# A nanobody against a U-box domain-containing protein

The target is a eukaryotic U-box domain-containing protein.

Target sequence: EPPDDFFCPITTEVMSEPVMAADGQSYERSAIERWLATKSTSPLTGEALENTGLFPNYSLRRMIRQWQE

Starting nanobody, numbered sequentially along its chain: EVQLVESGGGLVQAGGSLRLFCAASGFKFRIRNVAWLRQAPGKRREWVADIRLGDITFYADSVKDRFTISRDNAKNTVSLQMNSLKPEDTAIYFCARVKNLYGFALGDDEEGVDYWGQGTQVTVSS

In silico complex, binder last:
């Protein structure tokens, strides 16, 4: 069973392209991009995000890919 | 198979308290978002509260500070403690598993919910 950290808080599915948002949480890239198209809040906390920047989470992506192999 | 079974409904006088329970099975409970919604006679179903990954909780303004949602991951249950009940709280209360946050955050409960319980009646008399 995958670790809890592998699941996107928005979709509740294992992420394939995890990106970190300003709230310090990782999300599936397509999911958080869709969220930010209409909102500027954290999907998890509801608090306003300081910015809408997204940074690839390469270590998490590597761990997820290794679990799937 | 996914199942959500509500319990704890009943008749209570205004100002009283009631605790609802939702027993969940058939899915990875710890990582899923679960919500309570309610439907008063003749009205549309409305969101009441939800609990999200990390046990972060959200409440409708009409119930804030009176209701508390919580969950027990060991027992796969979500509960709703309802205090200071008013006649306006009379409704059928449904436990729901959130499919994704998009539809839920946009106010379309059917798009954002993938499984519903059967509901439990709460009646608050004056």
């Amino acid at each position: 069973e995958p670790p809890d950290d592998f699941f996107c808080p928005i979709t509740t599915e294992v992420m394939s392209e995890p990106v970190m948002a300003a709230d310090g949480q990782s999300y599936e890239r397509s999911a958080i991009e869709r969220w930010l198209a209409t909102k500027s809040t954290s999907p998890l906390t509801g608090e306003a995000l300081e910015n809408t920047g997204l940074f690839p989470n390469y270590s998490l992506r590597r761990m997820i890919r290794q679990w799937q192999e | 198979e996914v199942q959500l079974v509500e319990s704890g409904g009943g008749l209570v006088q205004a100002g009283g308290s009631l605790r609802l329970f939702c027993a969940a099975s058939g899915f990875k409970f710890r990582i899923r978002n679960v919500a309570w919604l309610r439907q008063a006679p003749g009205k549309r179903r409305e969101w009441v509260a939800d609990i999200r990954l990390g046990d972060i909780t959200f409440y409708a303004d009409s119930v804030k500070d009176r209701f508390t949602i919580s969950r027990d991951n060991a027992k796969n249950t979500v509960s709703l403690q309802m205090n200071s009940l008013k006649p306006e709280d009379t409704a059928i209360y449904f436990c729901a598993r959130v499919k994704n946050l998009y539809g839920f955050a946009l106010g379309d409960d059917e798009e954002g919910v993938d499984y519903w319980g059967q509901g439990t009646q709460v009646t608050v008399s004056s």

Every structure and binding outcome here comes from computation rather than experiment.

## The CDR1 and CDR3 contacts

Carrying p.Asn100Ser and p.Leu101Asn in binder CDR3, the first candidate's modelled complex appears less stable than that of its parent, the best design so far and here the starting nanobody. In the parent, Leu101 lies against target Ile10 and shares a backbone hydrogen bond with it, while Asn100 only grazes target Ile10 and Thr11. The candidate cannot be placed reliably, so a lost hydrophobic contact is only a possible cause.

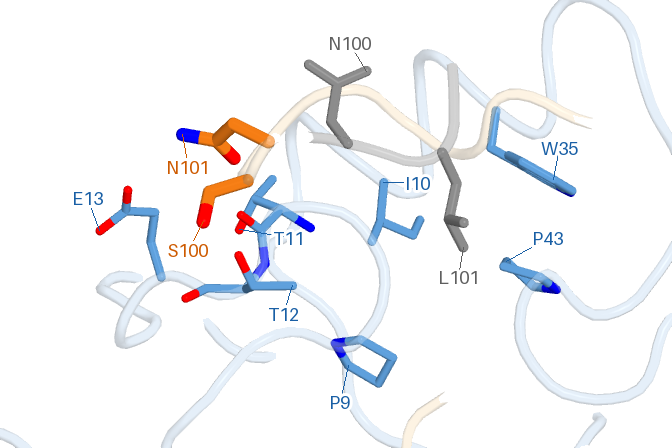
Binder p.Leu101Asn and p.Asn100Ser are laid onto the parent's pose, with old side chains gray, new ones orange and target residues, including Ile10 and Thr11, blue. Throughout, dashed lines are the polar contacts of just the one model drawn; the text follows the consensus of the predictions, so the two can differ.

Applied together, p.Ile31Tyr and p.Lys99Asn are predicted to be detrimental to binding. Binder Ile31 rests on target Asp4 and Phe7, and binder Lys99 brushes target Thr11 and Thr12. No dependable pose emerges to distinguish the effect of a larger ring from that of a lost charge.

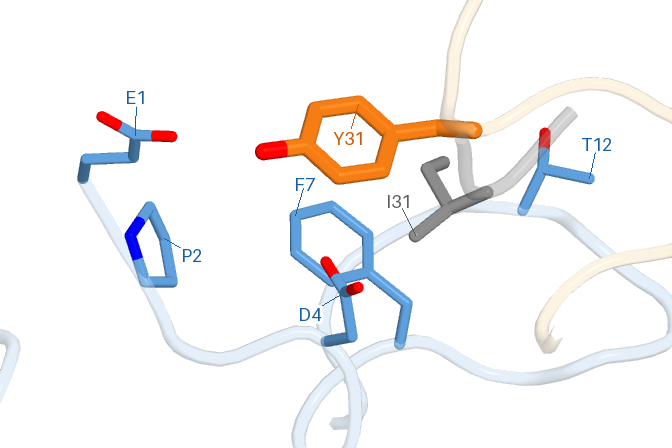
Binder p.Ile31Tyr is shown with target Asp4, Phe7 and Thr12.

The short prediction for p.Arg32Glu: likely worse binding. Binder Arg32 lies along target Thr12 and hydrogen-bonds to it. The new geometry is uncertain, but glutamate is shorter and reverses the charge, which may be unwelcome in a loop facing the target's acidic N-terminus.

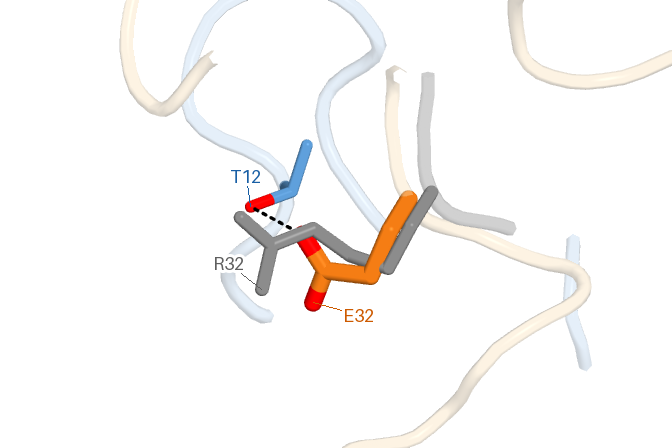
Binder p.Arg32Glu is shown with target Thr12.

The p.Ile31Trp candidate looks, in the prediction, like a worse binder than the parent. It finds no well-defined position on the target. Both aromatic replacements of binder Ile31 fare poorly, suggesting limited room beside target Asp4 and Phe7, although only tryptophan is tested alone.

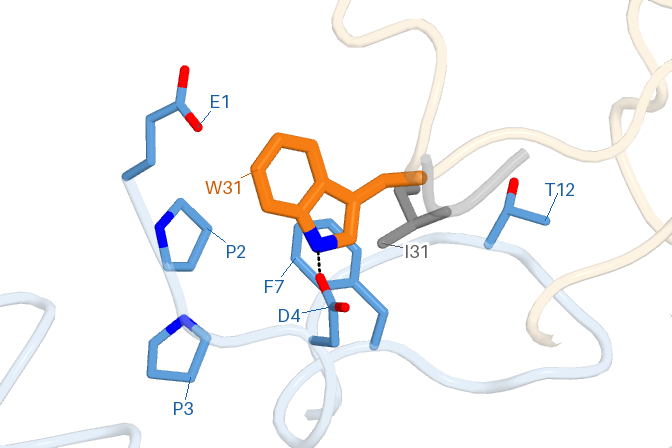
Binder p.Ile31Trp is shown with target Glu1 to Asp4 and Phe7.

With p.Arg32His and p.Arg52Phe, the binder is expected to bind less tightly. Both of the parent's arginines make hydrogen bonds, Arg32 to target Thr12 and Arg52, in CDR2, to the backbone of target Pro43. Histidine has less reach and phenylalanine has no side-chain donor, but without a trustworthy pose these explanations remain conjecture.

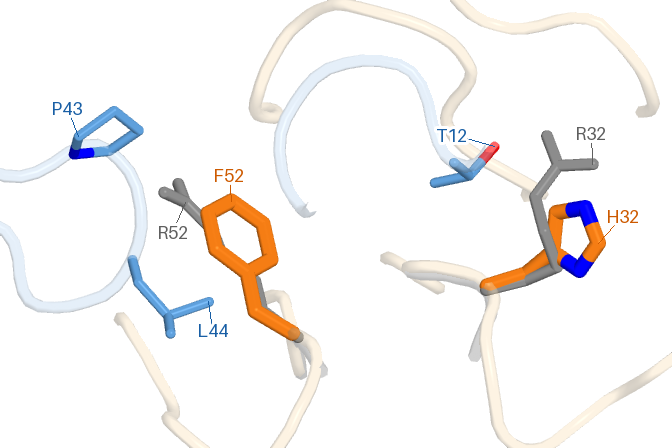
Binder p.Arg52Phe and p.Arg32His are laid onto the parent's pose beside target Thr12, Pro43 and Leu44.

Modelling p.Leu101Gln suggests poorer binding to the target, so the starting nanobody remains the parent. The placement is again unreliable, but this time the change at binder position 101 is isolated. Glutamine could in principle keep the backbone hydrogen bond, so the likelier loss is leucine's nonpolar contact with target Ile10.

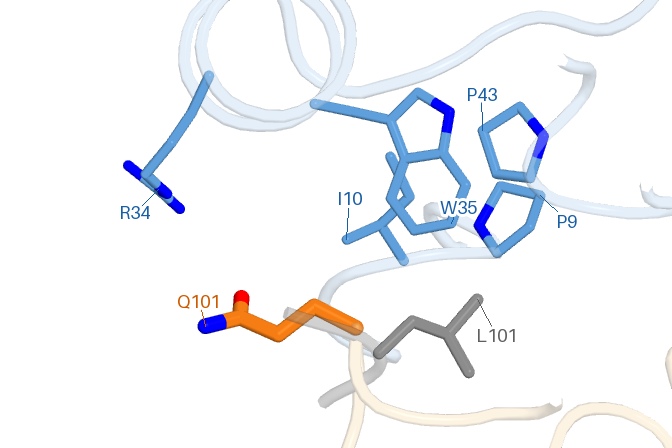
Binder p.Leu101Gln is shown with target Ile10, Trp35 and Pro43.

## CDR2 and the target loop around Leu44

Carrying p.Ile56Val and p.Phe58Leu, the modelled complex appears more stable than the parent's, and both mutations are kept. Binder Val56 preserves isoleucine's contacts with target Leu44 and Thr45. Binder Leu58 only skims those residues, whereas phenylalanine covers target Thr45 and Gly46. Binder Arg52 now settles against target Leu44, so the smaller side chains may together let CDR2 seat better.

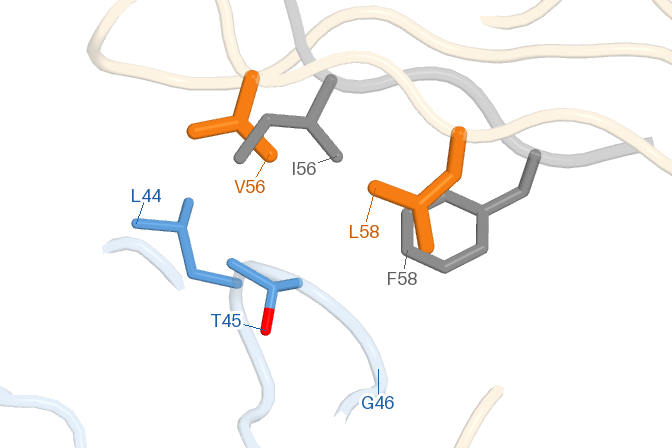
Binder p.Ile56Val and p.Phe58Leu are shown with target Leu44, Thr45 and Gly46.

Applied to this new parent, p.Arg52Ile and p.Asn100Trp are predicted to be severely detrimental to binding. Isoleucine cannot reproduce the hydrogen bonds from binder Arg52 to the backbone of target Pro43 and Leu44. Tryptophan adds bulk where asparagine only just reaches target Ile10 and Thr11. Either could be responsible, and the model offers no credible arrangement to inspect.

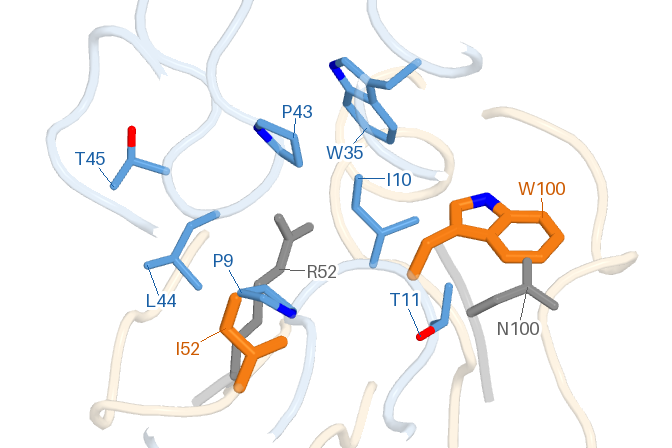
Binder p.Asn100Trp and p.Arg52Ile are laid onto the parent's pose beside target Ile10, Thr11, Pro43 and Leu44.

In brief, the prediction for p.Gly54Tyr is likely better binding. Glycine makes no lasting contact, whereas tyrosine hydrogen-bonds to target Asp5 and leans on target Leu44. A ring tipped with a hydroxyl seems well suited to these neighbouring polar and nonpolar surfaces. Elsewhere, binder Leu101 gains contact with target Pro43, and binder Asn33 loses its hydrogen bond to the backbone of target Pro9. This candidate becomes the parent.

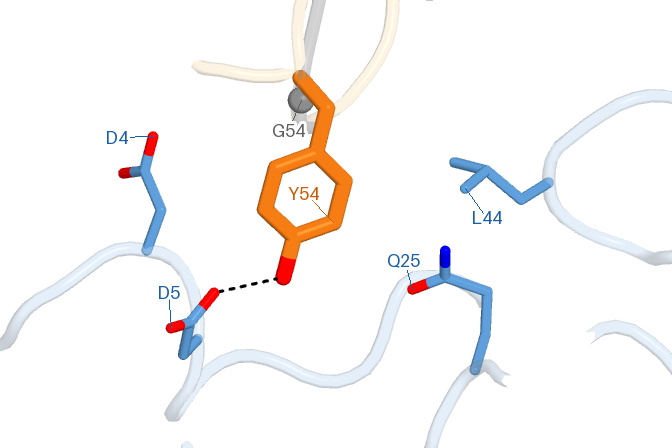
Binder p.Gly54Tyr is shown with target Asp5, Gln25 and Leu44.

The candidate with p.Leu53Arg and p.Leu101Val is modelled as a far worse binder than the parent. Binder Leu53 nestles against target Asp4, Phe7 and Pro9; arginine keeps the proline contact but hydrogen-bonds to the backbone of the other two. Binder Val101 retains target Trp35 while losing Pro43 and Ile10, backbone bond included. CDR1 also shifts, with Lys28 gaining contacts as Phe29 and Arg30 lose them. Lost nonpolar packing at either mutated site may outweigh the new polar bonds.

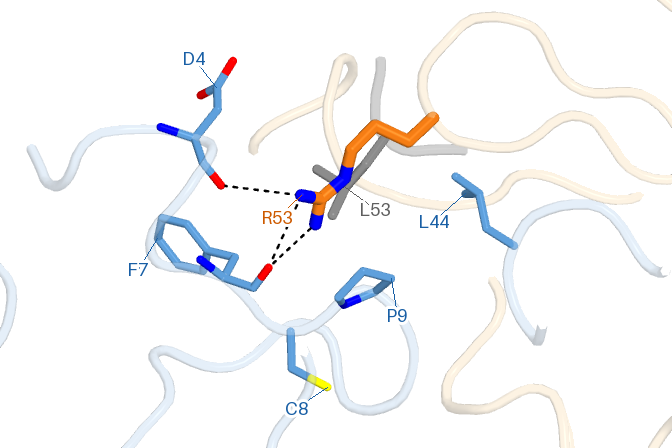
Binder p.Leu53Arg is shown with target Asp4, Phe7 and Pro9.

With p.Phe29Gly and p.Tyr54Gly, the binder is expected to bind much less tightly. Neither glycine holds a steady contact, so target Glu1 and Pro2 lose the phenylalanine ring, and target Asp5 and Leu44 lose the tyrosine. Binder Arg52 also lets go of target Leu44. The result agrees with the earlier benefit of Tyr54, but leaves the share due to Phe29 unknown.

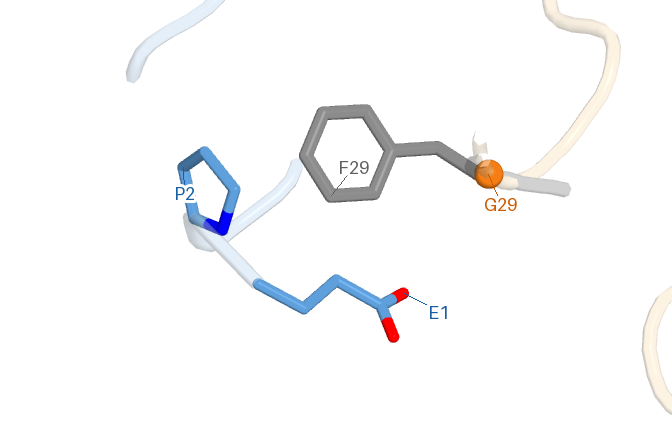
Binder p.Phe29Gly is shown with target Glu1 and Pro2.

Modelling p.Asn33Gln with p.Arg52Tyr suggests much poorer binding, with no convincing pose. In the parent, binder Asn33 sits against target Thr12, and binder Arg52 bonds to the backbone of target Pro43 and Leu44. Every candidate lacking Arg52 fares worse, which points to a need for its long, flexible donor, although each also carries a second mutation.

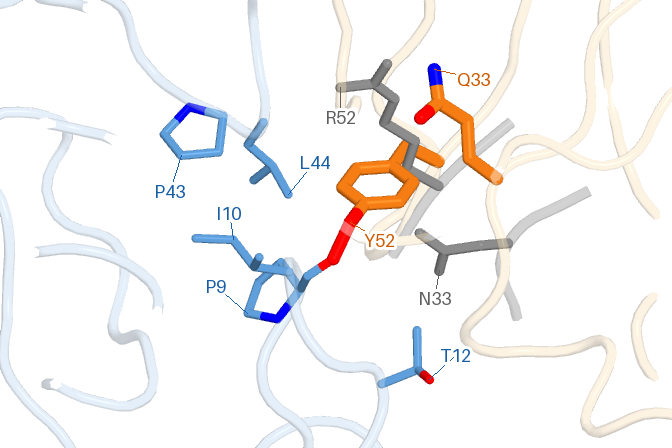
Binder p.Arg52Tyr and p.Asn33Gln are shown with target Thr12, Pro43 and Leu44.

## CDR3 and the target helix around Arg34

Carrying p.Asn100Asp and p.Leu106Asn, the computed complex appears more stable than the parent's, and both mutations go forward. Binder position 106 trades a contact with target Gly46 for a hydrogen bond to target Lys39, while Asp100, like asparagine, makes only glancing contact around target Ile10 and Thr11. Binder Tyr102 moves from target Ile10 and Ala31 to Trp35 and Lys39, and binder Glu111 gains a salt bridge to target Arg34. The benefit may come from this resettling of CDR3, which cannot be assigned to either mutation alone.

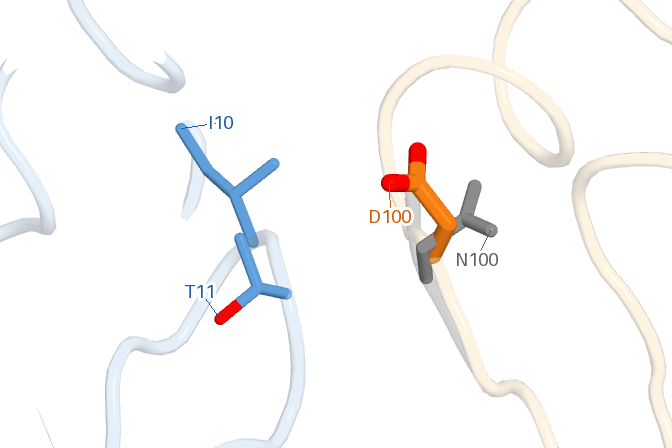
Binder p.Asn100Asp is shown with target Ile10 and Thr11.

Applied to this binder, p.Phe29His and p.Gly103Asp are predicted to be roughly neutral for binding, and neither is kept. Binder His29 retains target Pro2, adds Phe7 and hydrogen-bonds to Glu1. Binder Asp103, replacing a glycine with no stable contact, forms a salt bridge to target Arg34, as does binder Asp100. However, binder Leu58, Lys99 and Leu101 lose contacts with target Thr45, Thr12 and Pro43, respectively, so gains and losses may cancel.

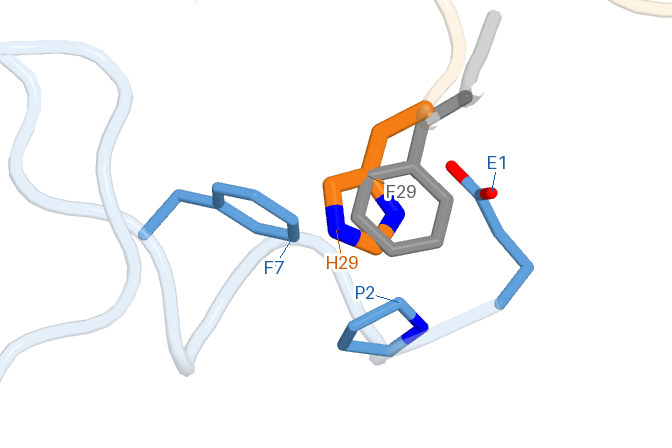
Binder p.Phe29His is shown with target Glu1, Pro2 and Phe7.

## The surfaces around target Thr45, Asp5 and Trp35

The short prediction for p.Leu58Lys: likely much worse binding. Lysine keeps leucine's contact with target Thr45 and adds a hydrogen bond to its backbone, so the local contacts do not explain the result. The cost may lie in CDR1, where Phe29 leaves target Glu1 and Pro2 and binder Arg30 loses its salt bridge to that glutamate, even as binder Ile31 and Arg32 gain contacts.

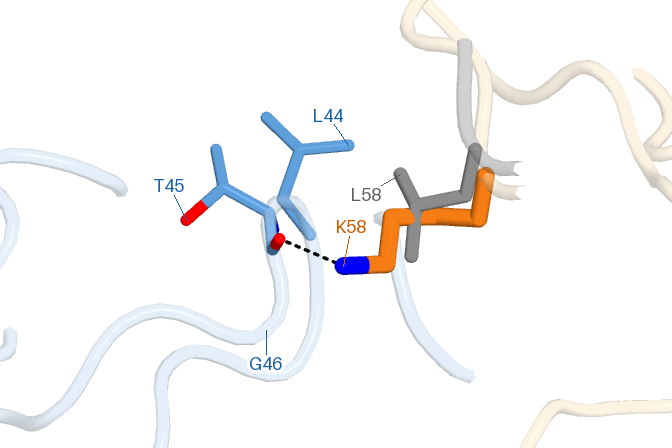
Binder p.Leu58Lys is shown with target Leu44, Thr45 and Gly46.

The candidate with p.Tyr54Lys and p.Tyr102Phe looks, by computation, like a far worse binder than the parent. Binder Lys54 forms a salt bridge to target Asp5 and a hydrogen bond to target Gln25, but gives up Leu44. Binder Phe102, lacking a hydroxyl, keeps target Arg34 and Trp35 while exchanging Lys39 for Ile10 and Ala31. Binder Phe29 and Arg32 also lose contacts at the target's N-terminus. Either mutation could contribute.

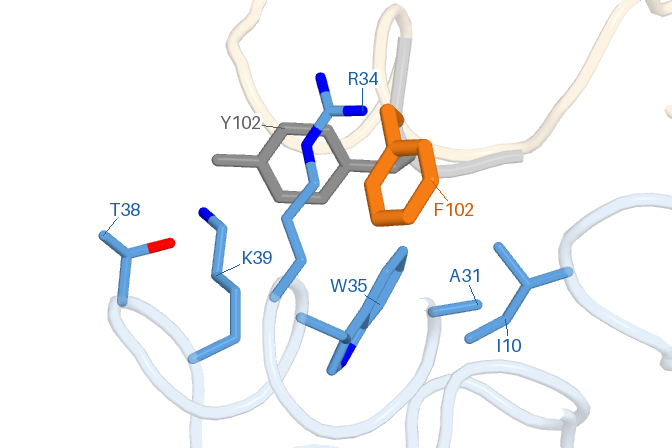
Binder p.Tyr102Phe is shown with target Ile10, Ala31, Arg34, Trp35 and Lys39.

With p.Tyr54Arg alone, the binder is expected to bind much less tightly. Like lysine, arginine pairs with target Asp5 and Gln25 and abandons Leu44. Again binder Phe29 leaves target Glu1 and Pro2, and binder Arg32 loses its salt bridge to that glutamate. Complementary charge apparently cannot replace the tyrosine ring, whose packing may help orient the whole nanobody.

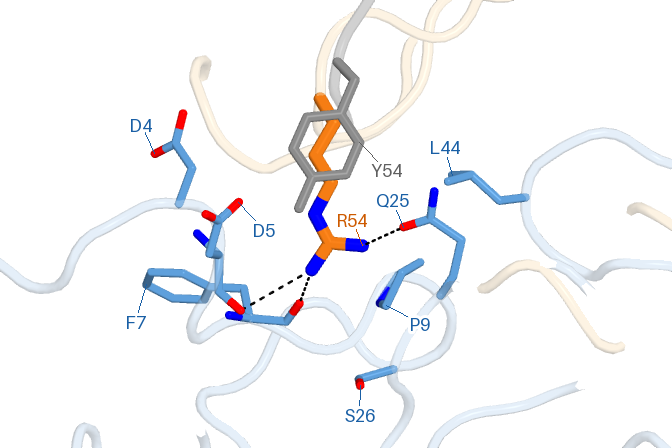
Binder p.Tyr54Arg is shown with target Asp5, Gln25 and Leu44.

Modelling p.Ala105Val with p.Asp109Phe suggests better binding, and both are retained. Binder Val105 meets target Trp35 as alanine does, but offers the ring more nonpolar surface, and binder Tyr102 gains a hydrogen bond to target Thr38. Binder position 109 has no persistent target contact before or after. Fuller packing is a plausible cause, though an indirect effect of Phe109 on the loop cannot be excluded.

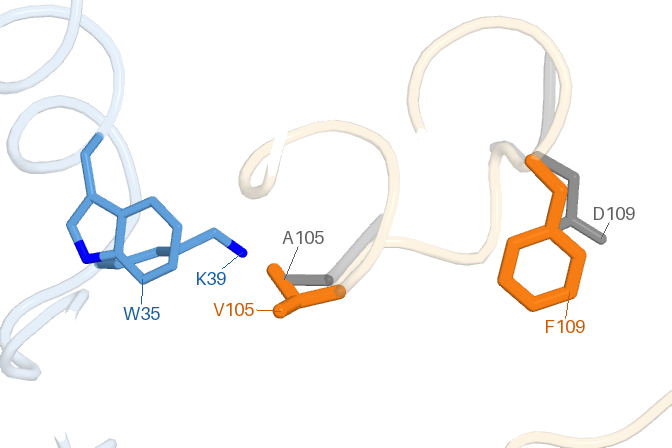
Binder p.Ala105Val and p.Asp109Phe are shown with target Trp35 and Lys39.

## The whole interface

The best design overall combines p.Gly54Tyr, p.Ile56Val, p.Phe58Leu, p.Asn100Asp, p.Ala105Val, p.Leu106Asn and p.Asp109Phe. It is predicted to bind far better than the starting nanobody, and its interface is modelled with confidence.

Final sequence: EVQLVESGGGLVQAGGSLRLFCAASGFKFRIRNVAWLRQAPGKRREWVADIRLYDVTLYADSVKDRFTISRDNAKNTVSLQMNSLKPEDTAIYFCARVKDLYGFVNGDFEEGVDYWGQGTQVTVSS

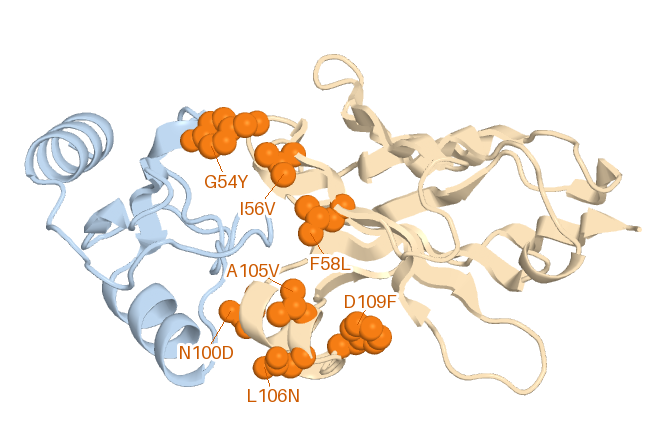
The final complex is shown with the target pale blue, the binder pale orange and the side chains that differ from the start as orange spheres.

The predictions favor a binder that engages this target with all three CDRs. In CDR1, they favor positive charge from Arg30 and Arg32 opposite target Glu1 and Asp4, with a ring at binder position 29 against target Pro2 and Phe7.

In CDR2, they favor Arg52 as a donor to the backbone of target Pro43 and Leu44, and nonpolar Leu53 against target Phe7 and Pro9. Binder Tyr54, spanning target Asp5 and Leu44, is the only gain traced to a single mutation. Modest aliphatic side chains at binder positions 56 and 58 suit the surface around target Thr45.

In CDR3, they favor Leu101 for its packing and backbone bond with target Ile10, and Tyr102 and Val105 around target Trp35. Polar partners complete this patch, with binder Asn106 meeting target Lys39 and binder Glu111 meeting target Arg34.

The predictions disfavor large aromatics at binder position 31, an acid at 32, polar amides at 101 and positive charge at 54 or 58. Paired mutations also caution against replacing Arg52 or Leu53. Above all, they favor preserving nonpolar packing, since an added hydrogen bond or salt bridge often brings no predicted gain when packing is lost alongside it.